Q: How does a binder cover a surface where greasy side chains lie right beside charged ones? That is the problem for a nanobody against this mostly helical site on a carrier domain-containing protein.

The target, possibly one domain of the full protein, is: MTTALAGTAEFRTLLEEELGLYLEEEDLDRPLDDFPDWDSVLLLRLVTVVERVVGRRIPVADLLEVRTFRQMHQVVTEP

The starting nanobody is: QVQLQESGGGLVQPGGSLRLSCAASGFTISNYDMYWVRQAPEKGLEWVSTIYDVGDETYYKDSVKGRFTVSRDNAKNTLYLQMNSLKPEDAAQYYCATLIEDETVTFYRGQGTQVTVSS

In silico complex, binder last:
């Protein structure tokens, strides 16, 4: 079991390095609709990267209803 | 060179069925998670289904569960989507897709195949 992505700092680093999304901590609470570059393609890329890091599958369906990056972080870090 | 080519779309009545095919070349589909995504006019790409490389476990968007079935034939390097009980809201351009990491995680999809459901 890995503790990767346990904090929002690690999550923001992953978004920056793997997806090219540069977010401040305050941005994690903004609606995803505020980020026009965020779409289903980027979501699929995120899932692939996160699964590799955390070592478990993250079903895309679990992420379709999140409204913010902070909610997204909560979903990908839950067992 | 990674290539994906979808086929099998067409015009169907509500309640009808279609089977989409996706021929892959330049990579071995059994080594990658494969996706079906779709795009209605003036909308973004919408995830429909996933089939995982390990175990062939499948997942579906809630609105298509029980109606759509994703599968693959690894010997033919081909992905399939069986669509039953089609509804007007399923009308879209359908794409098979995969994500392949080289320097970054790159999204590959084909040209798509059109599914039209007329009432």
């Amino acid at each position: 079991m890995t503790t990767a992505l346990a904090g929002t700092a690690e999550f923001r680093t992953l978004l920056e390095e793997e997806l090219g999304l540069y977010l401040e901590e305050e941005d994690l609470d903004r609606p995803l609709d505020d980020f026009p570059d965020w779409d289903s393609v980027l979501l699929l890329r995120l899932v692939t990267v996160v699964e590799r890091v955390v070592g478990r599958r993250i079903p895309v369906a679990d992420l379709l209803e999140v409204r913010t990056f902070r909610q997204m972080h909560q979903v990908v870090t839950e067992p | 060179q990674v290539q994906l080519q979808e086929s099998g779309g067409g015009l169907v009545q509500p309640g009808g069925s279609l089977r989409l095919s996706c021929a892959a070349s330049g990579f071995t589909i059994s080594n990658y998670d494969m996706y079906w995504v779709r795009q209605a006019p003036e909308k973004g790409l919408e995830w429909v289904s996933t089939i995982y490389d390990v175990g062939d476990e499948t997942y579906y968007k809630d609105s298509v569960k029980g109606r759509f079935t994703v599968s693959r034939d690894n010997a033919k390097n081909t992905l399939y989507l069986q669509m039953n009980s089609l509804k007007p809201e399923d009308a879209a351009q359908y794409y098979c897709a995969t994500l392949i990491e080289d320097e970054t995680v790159t999204f590959y999809r084909g040209q798509g195949t059109q599914v039209t459901v007329s009432s």

A: It has to bury the nonpolar groups while leaving the charges either partnered or in water. Every structure and outcome here reflects a computational prediction, not an experiment. Numbering runs sequentially along each chain, without an antibody scheme.

At the start, binder Tyr35, Leu99 and Phe107 cover target Val41, Leu44 and Arg45, while framework Trp47 lies against target Val60, Ala61 and Leu64. Binder Asp33 and Asp53 form salt bridges with target Arg57, as binder Glu101 does with target Arg52.

Q: With that as the working design, what does p.Phe107Asn in CDR3 do?

A: It is predicted to impair binding. The phenylalanine rests on target Val41, and with asparagine the nanobody cannot be placed reliably. A small polar amide is probably poor cover for this nonpolar spot.

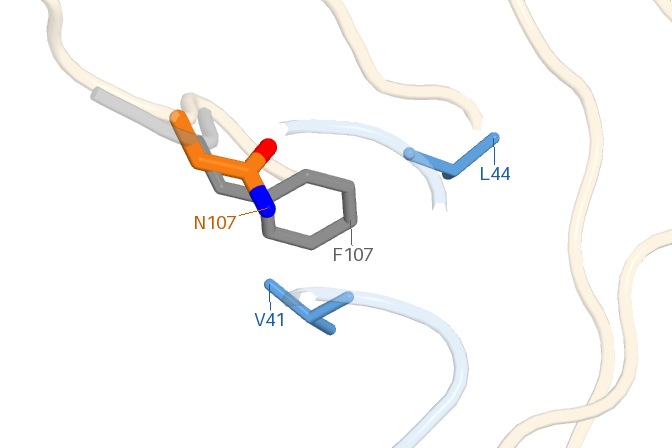
The p.Phe107Asn mutant overlaid on the earlier pose near target Val41 and Leu44, with the old side chain gray, the new one orange and target residues blue. Here and below, any dashes link polar atoms that lie close in one sampled model; a bond that most other predictions lack is treated as absent in the text.

Q: And p.Leu99Phe, also in CDR3?

A: Predicted affinity is about the same, so leucine stays. Leucine touches target Leu44 and Arg45; the ring keeps both and reaches Thr48 too. An added contact need not be an advantage.

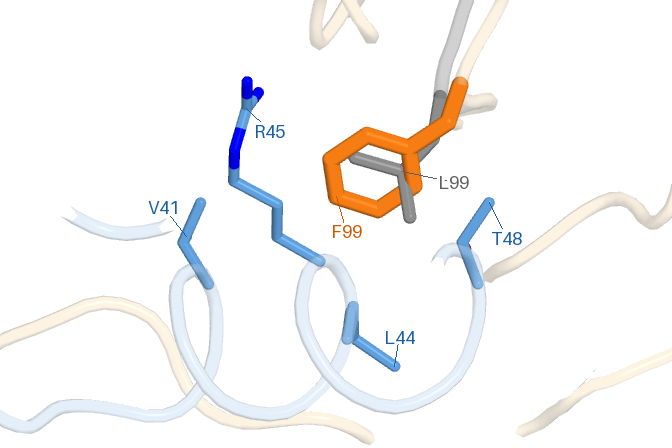
The p.Leu99Phe substitution beside target Val41, Leu44, Arg45 and Thr48.

Q: What about p.Leu99Arg?

A: This mutant is expected to be a weaker binder. Leucine's fit against target Leu44 and Arg45 gives way to an uncertain complex. Plausibly, a positive charge is costly to bury there, especially beside another arginine.

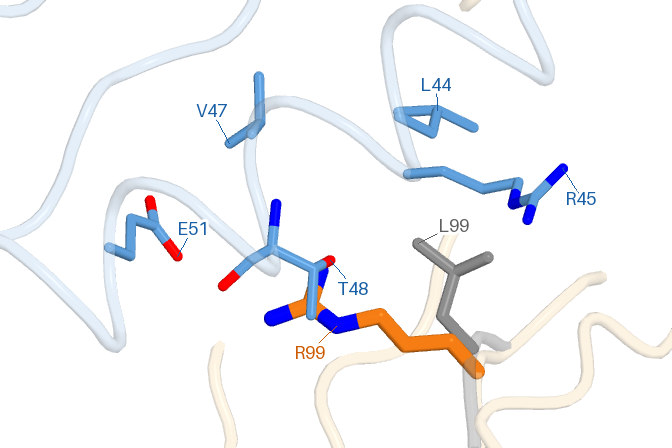
The p.Leu99Arg mutant on the earlier pose, near target Leu44, Arg45 and Thr48.

Q: How does p.Tyr35Leu in CDR1 fare?

A: It is inferior by the score. Tyrosine lies against target Leu44, whereas the mutant has no dependable binding orientation. Leucine is hydrophobic too, so the ring's reach, shape or hydroxyl may matter.

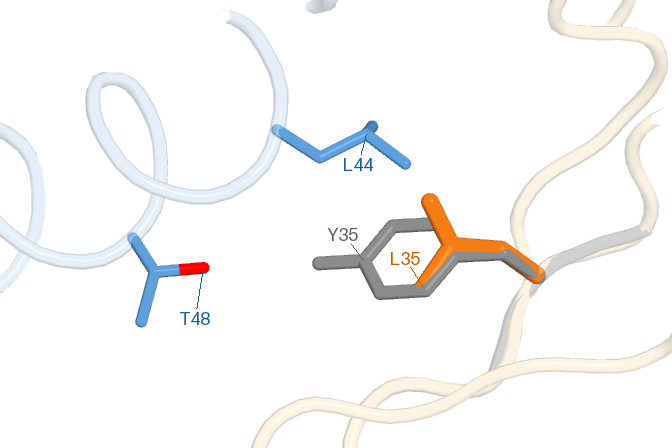
The p.Tyr35Leu mutant on the earlier pose, with target Leu44 and Thr48.

Q: Back in CDR3, what comes of p.Phe107Gly?

A: Predicted affinity is lower. Glycine removes the side chain that covers target Val41, and no convincing complex emerges. Lost packing would explain both this and the asparagine result, though a looser backbone may contribute.

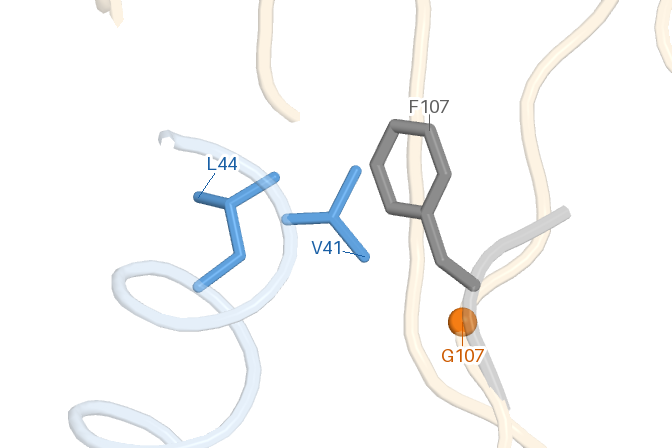
The p.Phe107Gly substitution beside target Val41 and Leu44.

Q: What happens with p.Tyr52Asp in CDR2?

A: The substitution is predicted to impair binding. The tyrosine leans on target Arg57, and with aspartate the docking becomes doubtful. An acid might seem a natural partner for arginine, but this short one apparently cannot replace a broad ring.

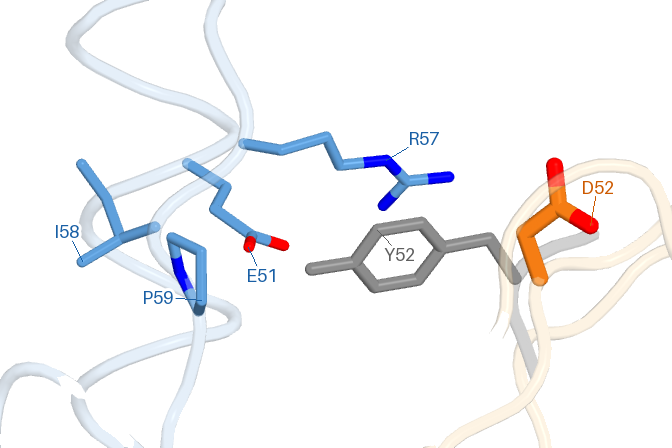
The p.Tyr52Asp mutant on the earlier pose, near target Glu51, Arg57, Ile58 and Pro59.

Q: And p.Tyr35Glu in CDR1?

A: A weaker binder is expected. Without the ring on target Leu44, the nanobody finds no clear placement. Both a nonpolar and a charged replacement fall short, which suggests a preference for the aromatic side chain.

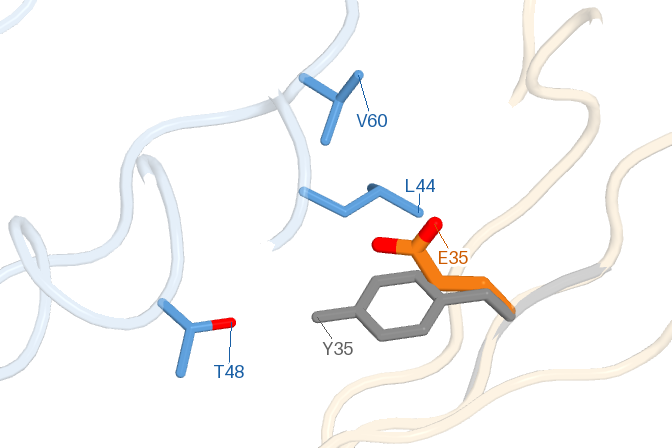
The p.Tyr35Glu mutant on the earlier pose, with target Leu44, Thr48 and Val60.

Q: What does p.Val54Glu do in CDR2?

A: It is predicted to improve binding, and Glu54 enters the working design. Valine and glutamate both merely graze target Arg57, so the contacts do not explain the gain. Longer-range attraction to the arginine is one possibility.

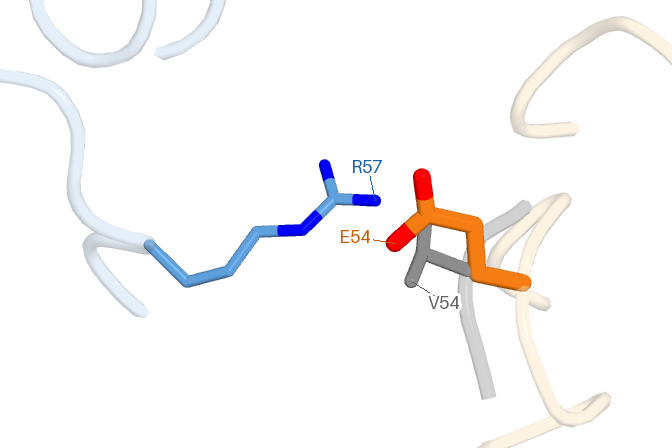
The p.Val54Glu substitution beside target Arg57.

Q: How about p.Tyr52Pro in the same loop?

A: Predicted affinity is far lower. The ring that meets target Arg57 is gone, and the complex is poorly defined. Proline also restricts the backbone, so it may distort CDR2 as well.

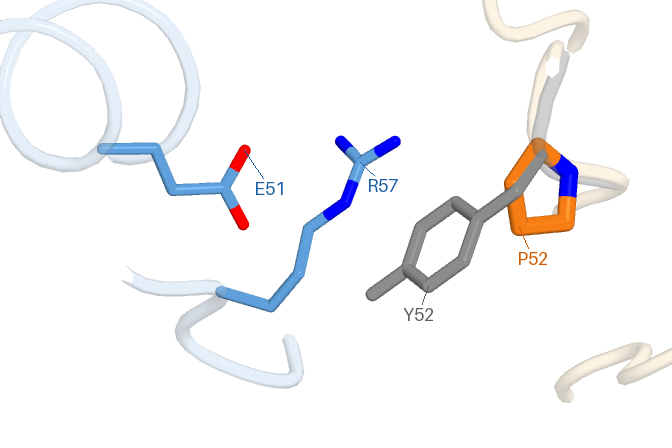
The p.Tyr52Pro mutant on the earlier pose, near target Glu51 and Arg57.

Q: What follows from p.Asp33Trp in CDR1?

A: This mutant is far inferior by the score. Aspartate pairs with target Arg57, although it also sits near the like charge of target Glu51. Tryptophan yields no trustworthy arrangement, perhaps because it is too bulky for this polar corner.

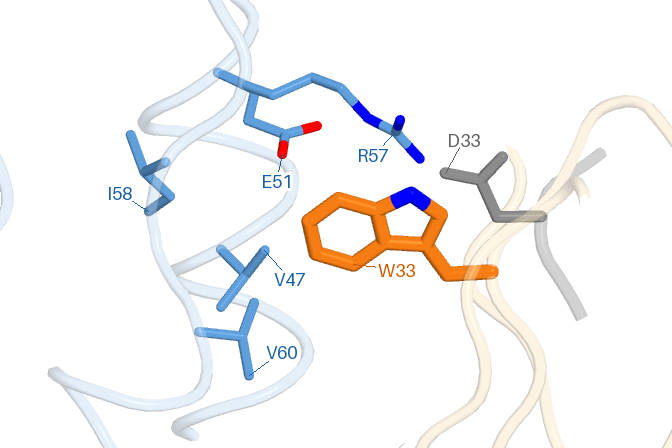
The p.Asp33Trp substitution among target Val47, Glu51, Arg57, Ile58 and Val60.

Q: And p.Asp33Asn?

A: It is expected to be a much stronger binder and becomes the working design, keeping Glu54. Asparagine gives up the salt bridge to target Arg57 and only brushes target Glu51. Being similar in size but neutral, it probably relieves repulsion without crowding.

The neighbours rearrange too. Binder Tyr52 gains a hydrogen bond to target Glu51, while target Arg57 gains a backbone hydrogen bond with binder Glu54 and a salt bridge with binder Glu57. Binder Asp53 loses its bridge to that arginine, and framework Leu45 loses contact with target Val41.

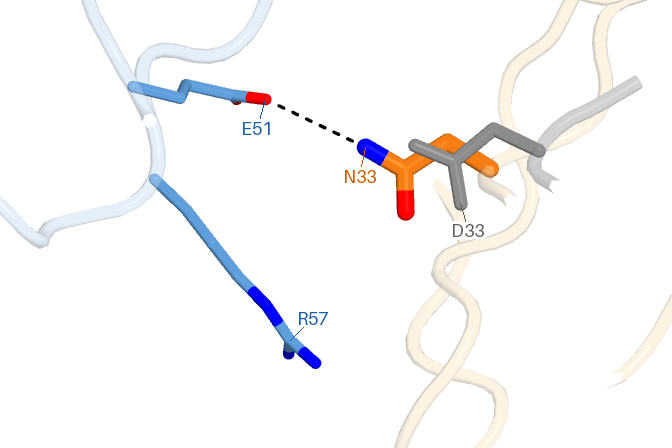
The p.Asp33Asn substitution beside target Glu51 and Arg57.

Q: What is the effect of p.Glu57Lys in CDR2?

A: It is predicted to impair binding severely. The glutamate forms a salt bridge with target Arg57, and lysine leaves the nanobody without a reliable orientation. Reversing the charge likely turns attraction into repulsion.

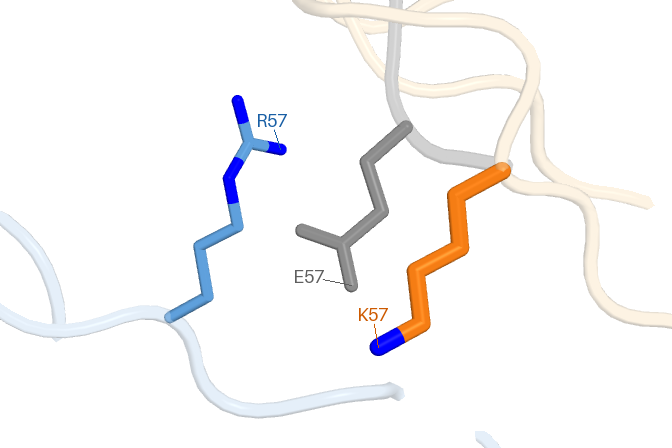
The binder's p.Glu57Lys substitution beside target Arg57.

Q: How does p.Tyr52Met compare with the working design?

A: Its predicted affinity is much lower. Tyrosine now lies against target Glu51 and Arg57 and hydrogen-bonds to the former; methionine gives no credible complex. Like aspartate and proline, it lacks both the aromatic ring and the hydroxyl, so their contributions cannot be separated.

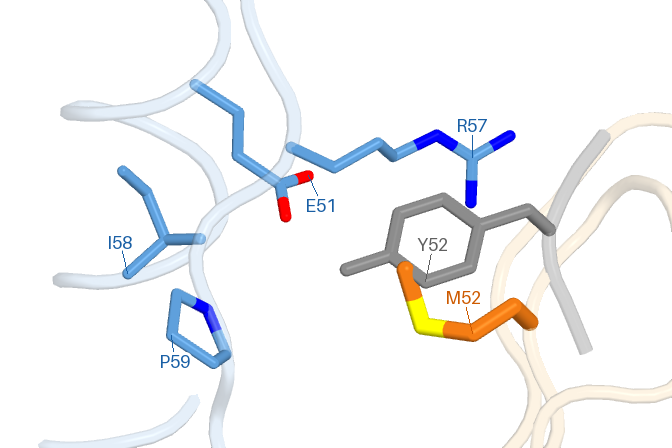
The p.Tyr52Met substitution near target Glu51, Arg57, Ile58 and Pro59.

Q: And p.Tyr59Val, further along CDR2?

A: By the score it is greatly inferior. Tyrosine rests on target Pro59, but valine makes no consistent contact, presumably being too short. The loss spreads: binder Tyr52 drops its hydrogen bond to target Glu51, and binder Leu99 and Val105 lose target Thr48 and Val49, respectively. Aromatic rings pack well against proline, and this pair may steady the wider interface.

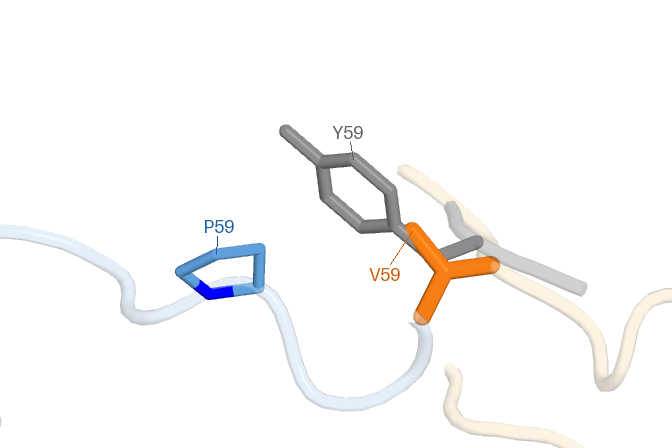
The binder's p.Tyr59Val substitution beside target Pro59.

Q: What does p.Phe107Met do in CDR3?

A: Predicted affinity is essentially unchanged, and phenylalanine is retained. Either side chain covers target Val41 and Leu44. Taken with asparagine and glycine, this suggests that the position needs nonpolar bulk, aromatic or not.

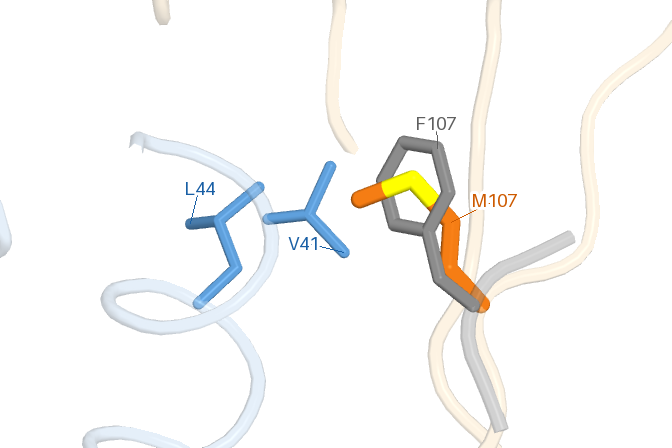
The p.Phe107Met substitution beside target Val41 and Leu44.

Q: What about p.Val105Tyr in that loop?

A: The mutant is expected to be a weaker binder. It keeps the backbone hydrogen bond to target Arg45 and the contacts with Thr48 and Val49, but stops packing against that arginine. Binder Glu101 also loses its packing against target Arg52.

Binder Tyr35 gains a hydrogen bond to target Thr48, and Glu101 escapes the like charge of target Glu18, yet these apparently do not compensate. The larger ring may push CDR3 out of its fit.

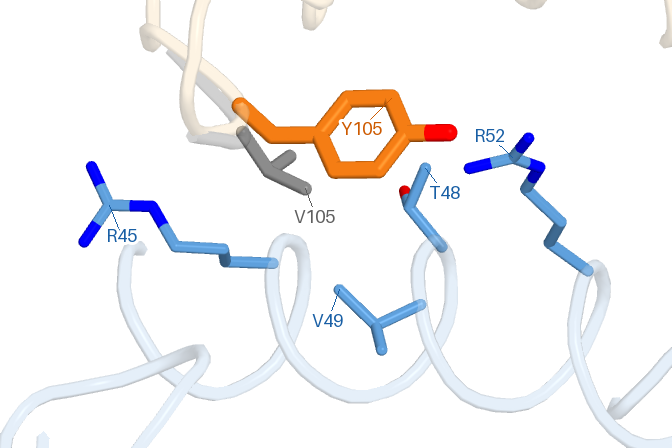
The p.Val105Tyr substitution among target Arg45, Thr48, Val49 and Arg52.

Q: How does p.Leu99Val turn out?

A: It is superior by the score and is carried into the working design. Valine touches target Leu44, Arg45 and Thr48, just as leucine does by this stage. The differences lie nearby: binder Glu101 gains contact with target Thr48 as binder Val105 loses it, and binder Phe107 reaches target Arg45. The smaller side chain may let the loop settle more snugly.

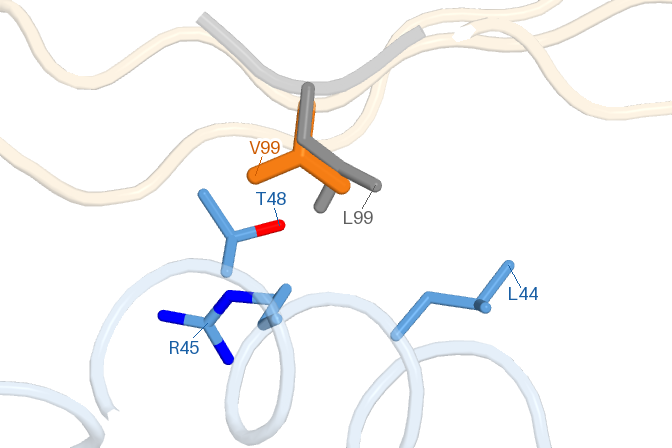
The p.Leu99Val substitution beside target Leu44, Arg45 and Thr48.

Q: And p.Glu54Ala in CDR2?

A: It is about level by the score, so Glu54 stays. The backbone hydrogen bond to target Arg57 fades to a glancing contact, while binder Asp56 gains a salt bridge to that arginine and may compensate. Position 54 therefore seems not to need a charge here, and the earlier gain might owe something to removing valine.

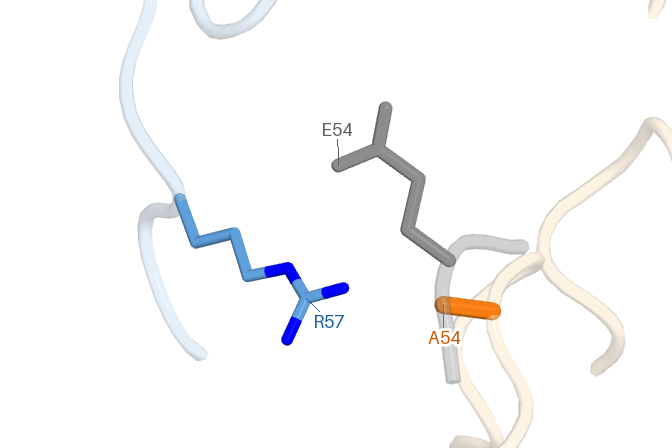
The p.Glu54Ala substitution beside target Arg57.

Q: Which design comes out best overall?

A: The one combining p.Asp33Asn, p.Val54Glu and p.Leu99Val. Its predicted affinity is far higher than that of the starting nanobody, and its interface is modelled with confidence.

Its sequence is: QVQLQESGGGLVQPGGSLRLSCAASGFTISNYNMYWVRQAPEKGLEWVSTIYDEGDETYYKDSVKGRFTVSRDNAKNTLYLQMNSLKPEDAAQYYCATVIEDETVTFYRGQGTQVTVSS

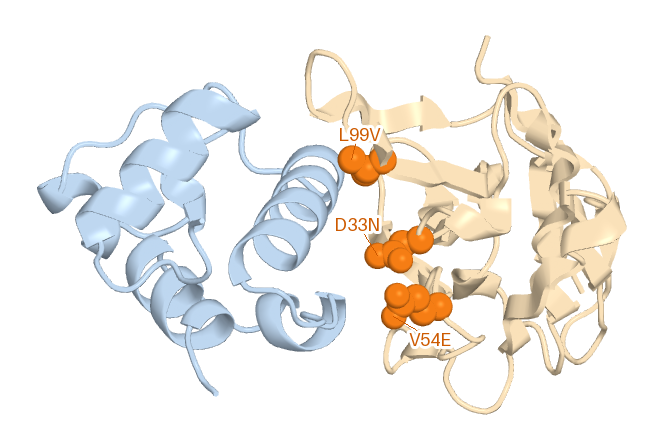
The whole final complex, with the target pale blue, the binder pale orange and side chains that differ from the start as orange spheres.

Q: So what does this target want from a binder?

A: Over target Val41, Leu44 and their neighbours, the predictions favor nonpolar cover of a suitable size: tyrosine at binder position 35, compact valines at 99 and 105, and phenylalanine or methionine at 107. They also favor binder Tyr59 on target Pro59, and binder Tyr52 against target Glu51 and Arg57.

Among polar groups, they favor neutral Asn33, which ends up hydrogen-bonded to target Glu51, and acidic Glu57 opposite target Arg57. Binder position 54 accepts glutamate or alanine. Binder Leu45, Trp47 and Glu101 also make contacts, though no substitution tests them.

The predictions argue against replacing those three tyrosines, putting charge or too little bulk on the nonpolar patch, placing large rings at 33 or 105, and setting like charges opposite target Glu51 or Arg57.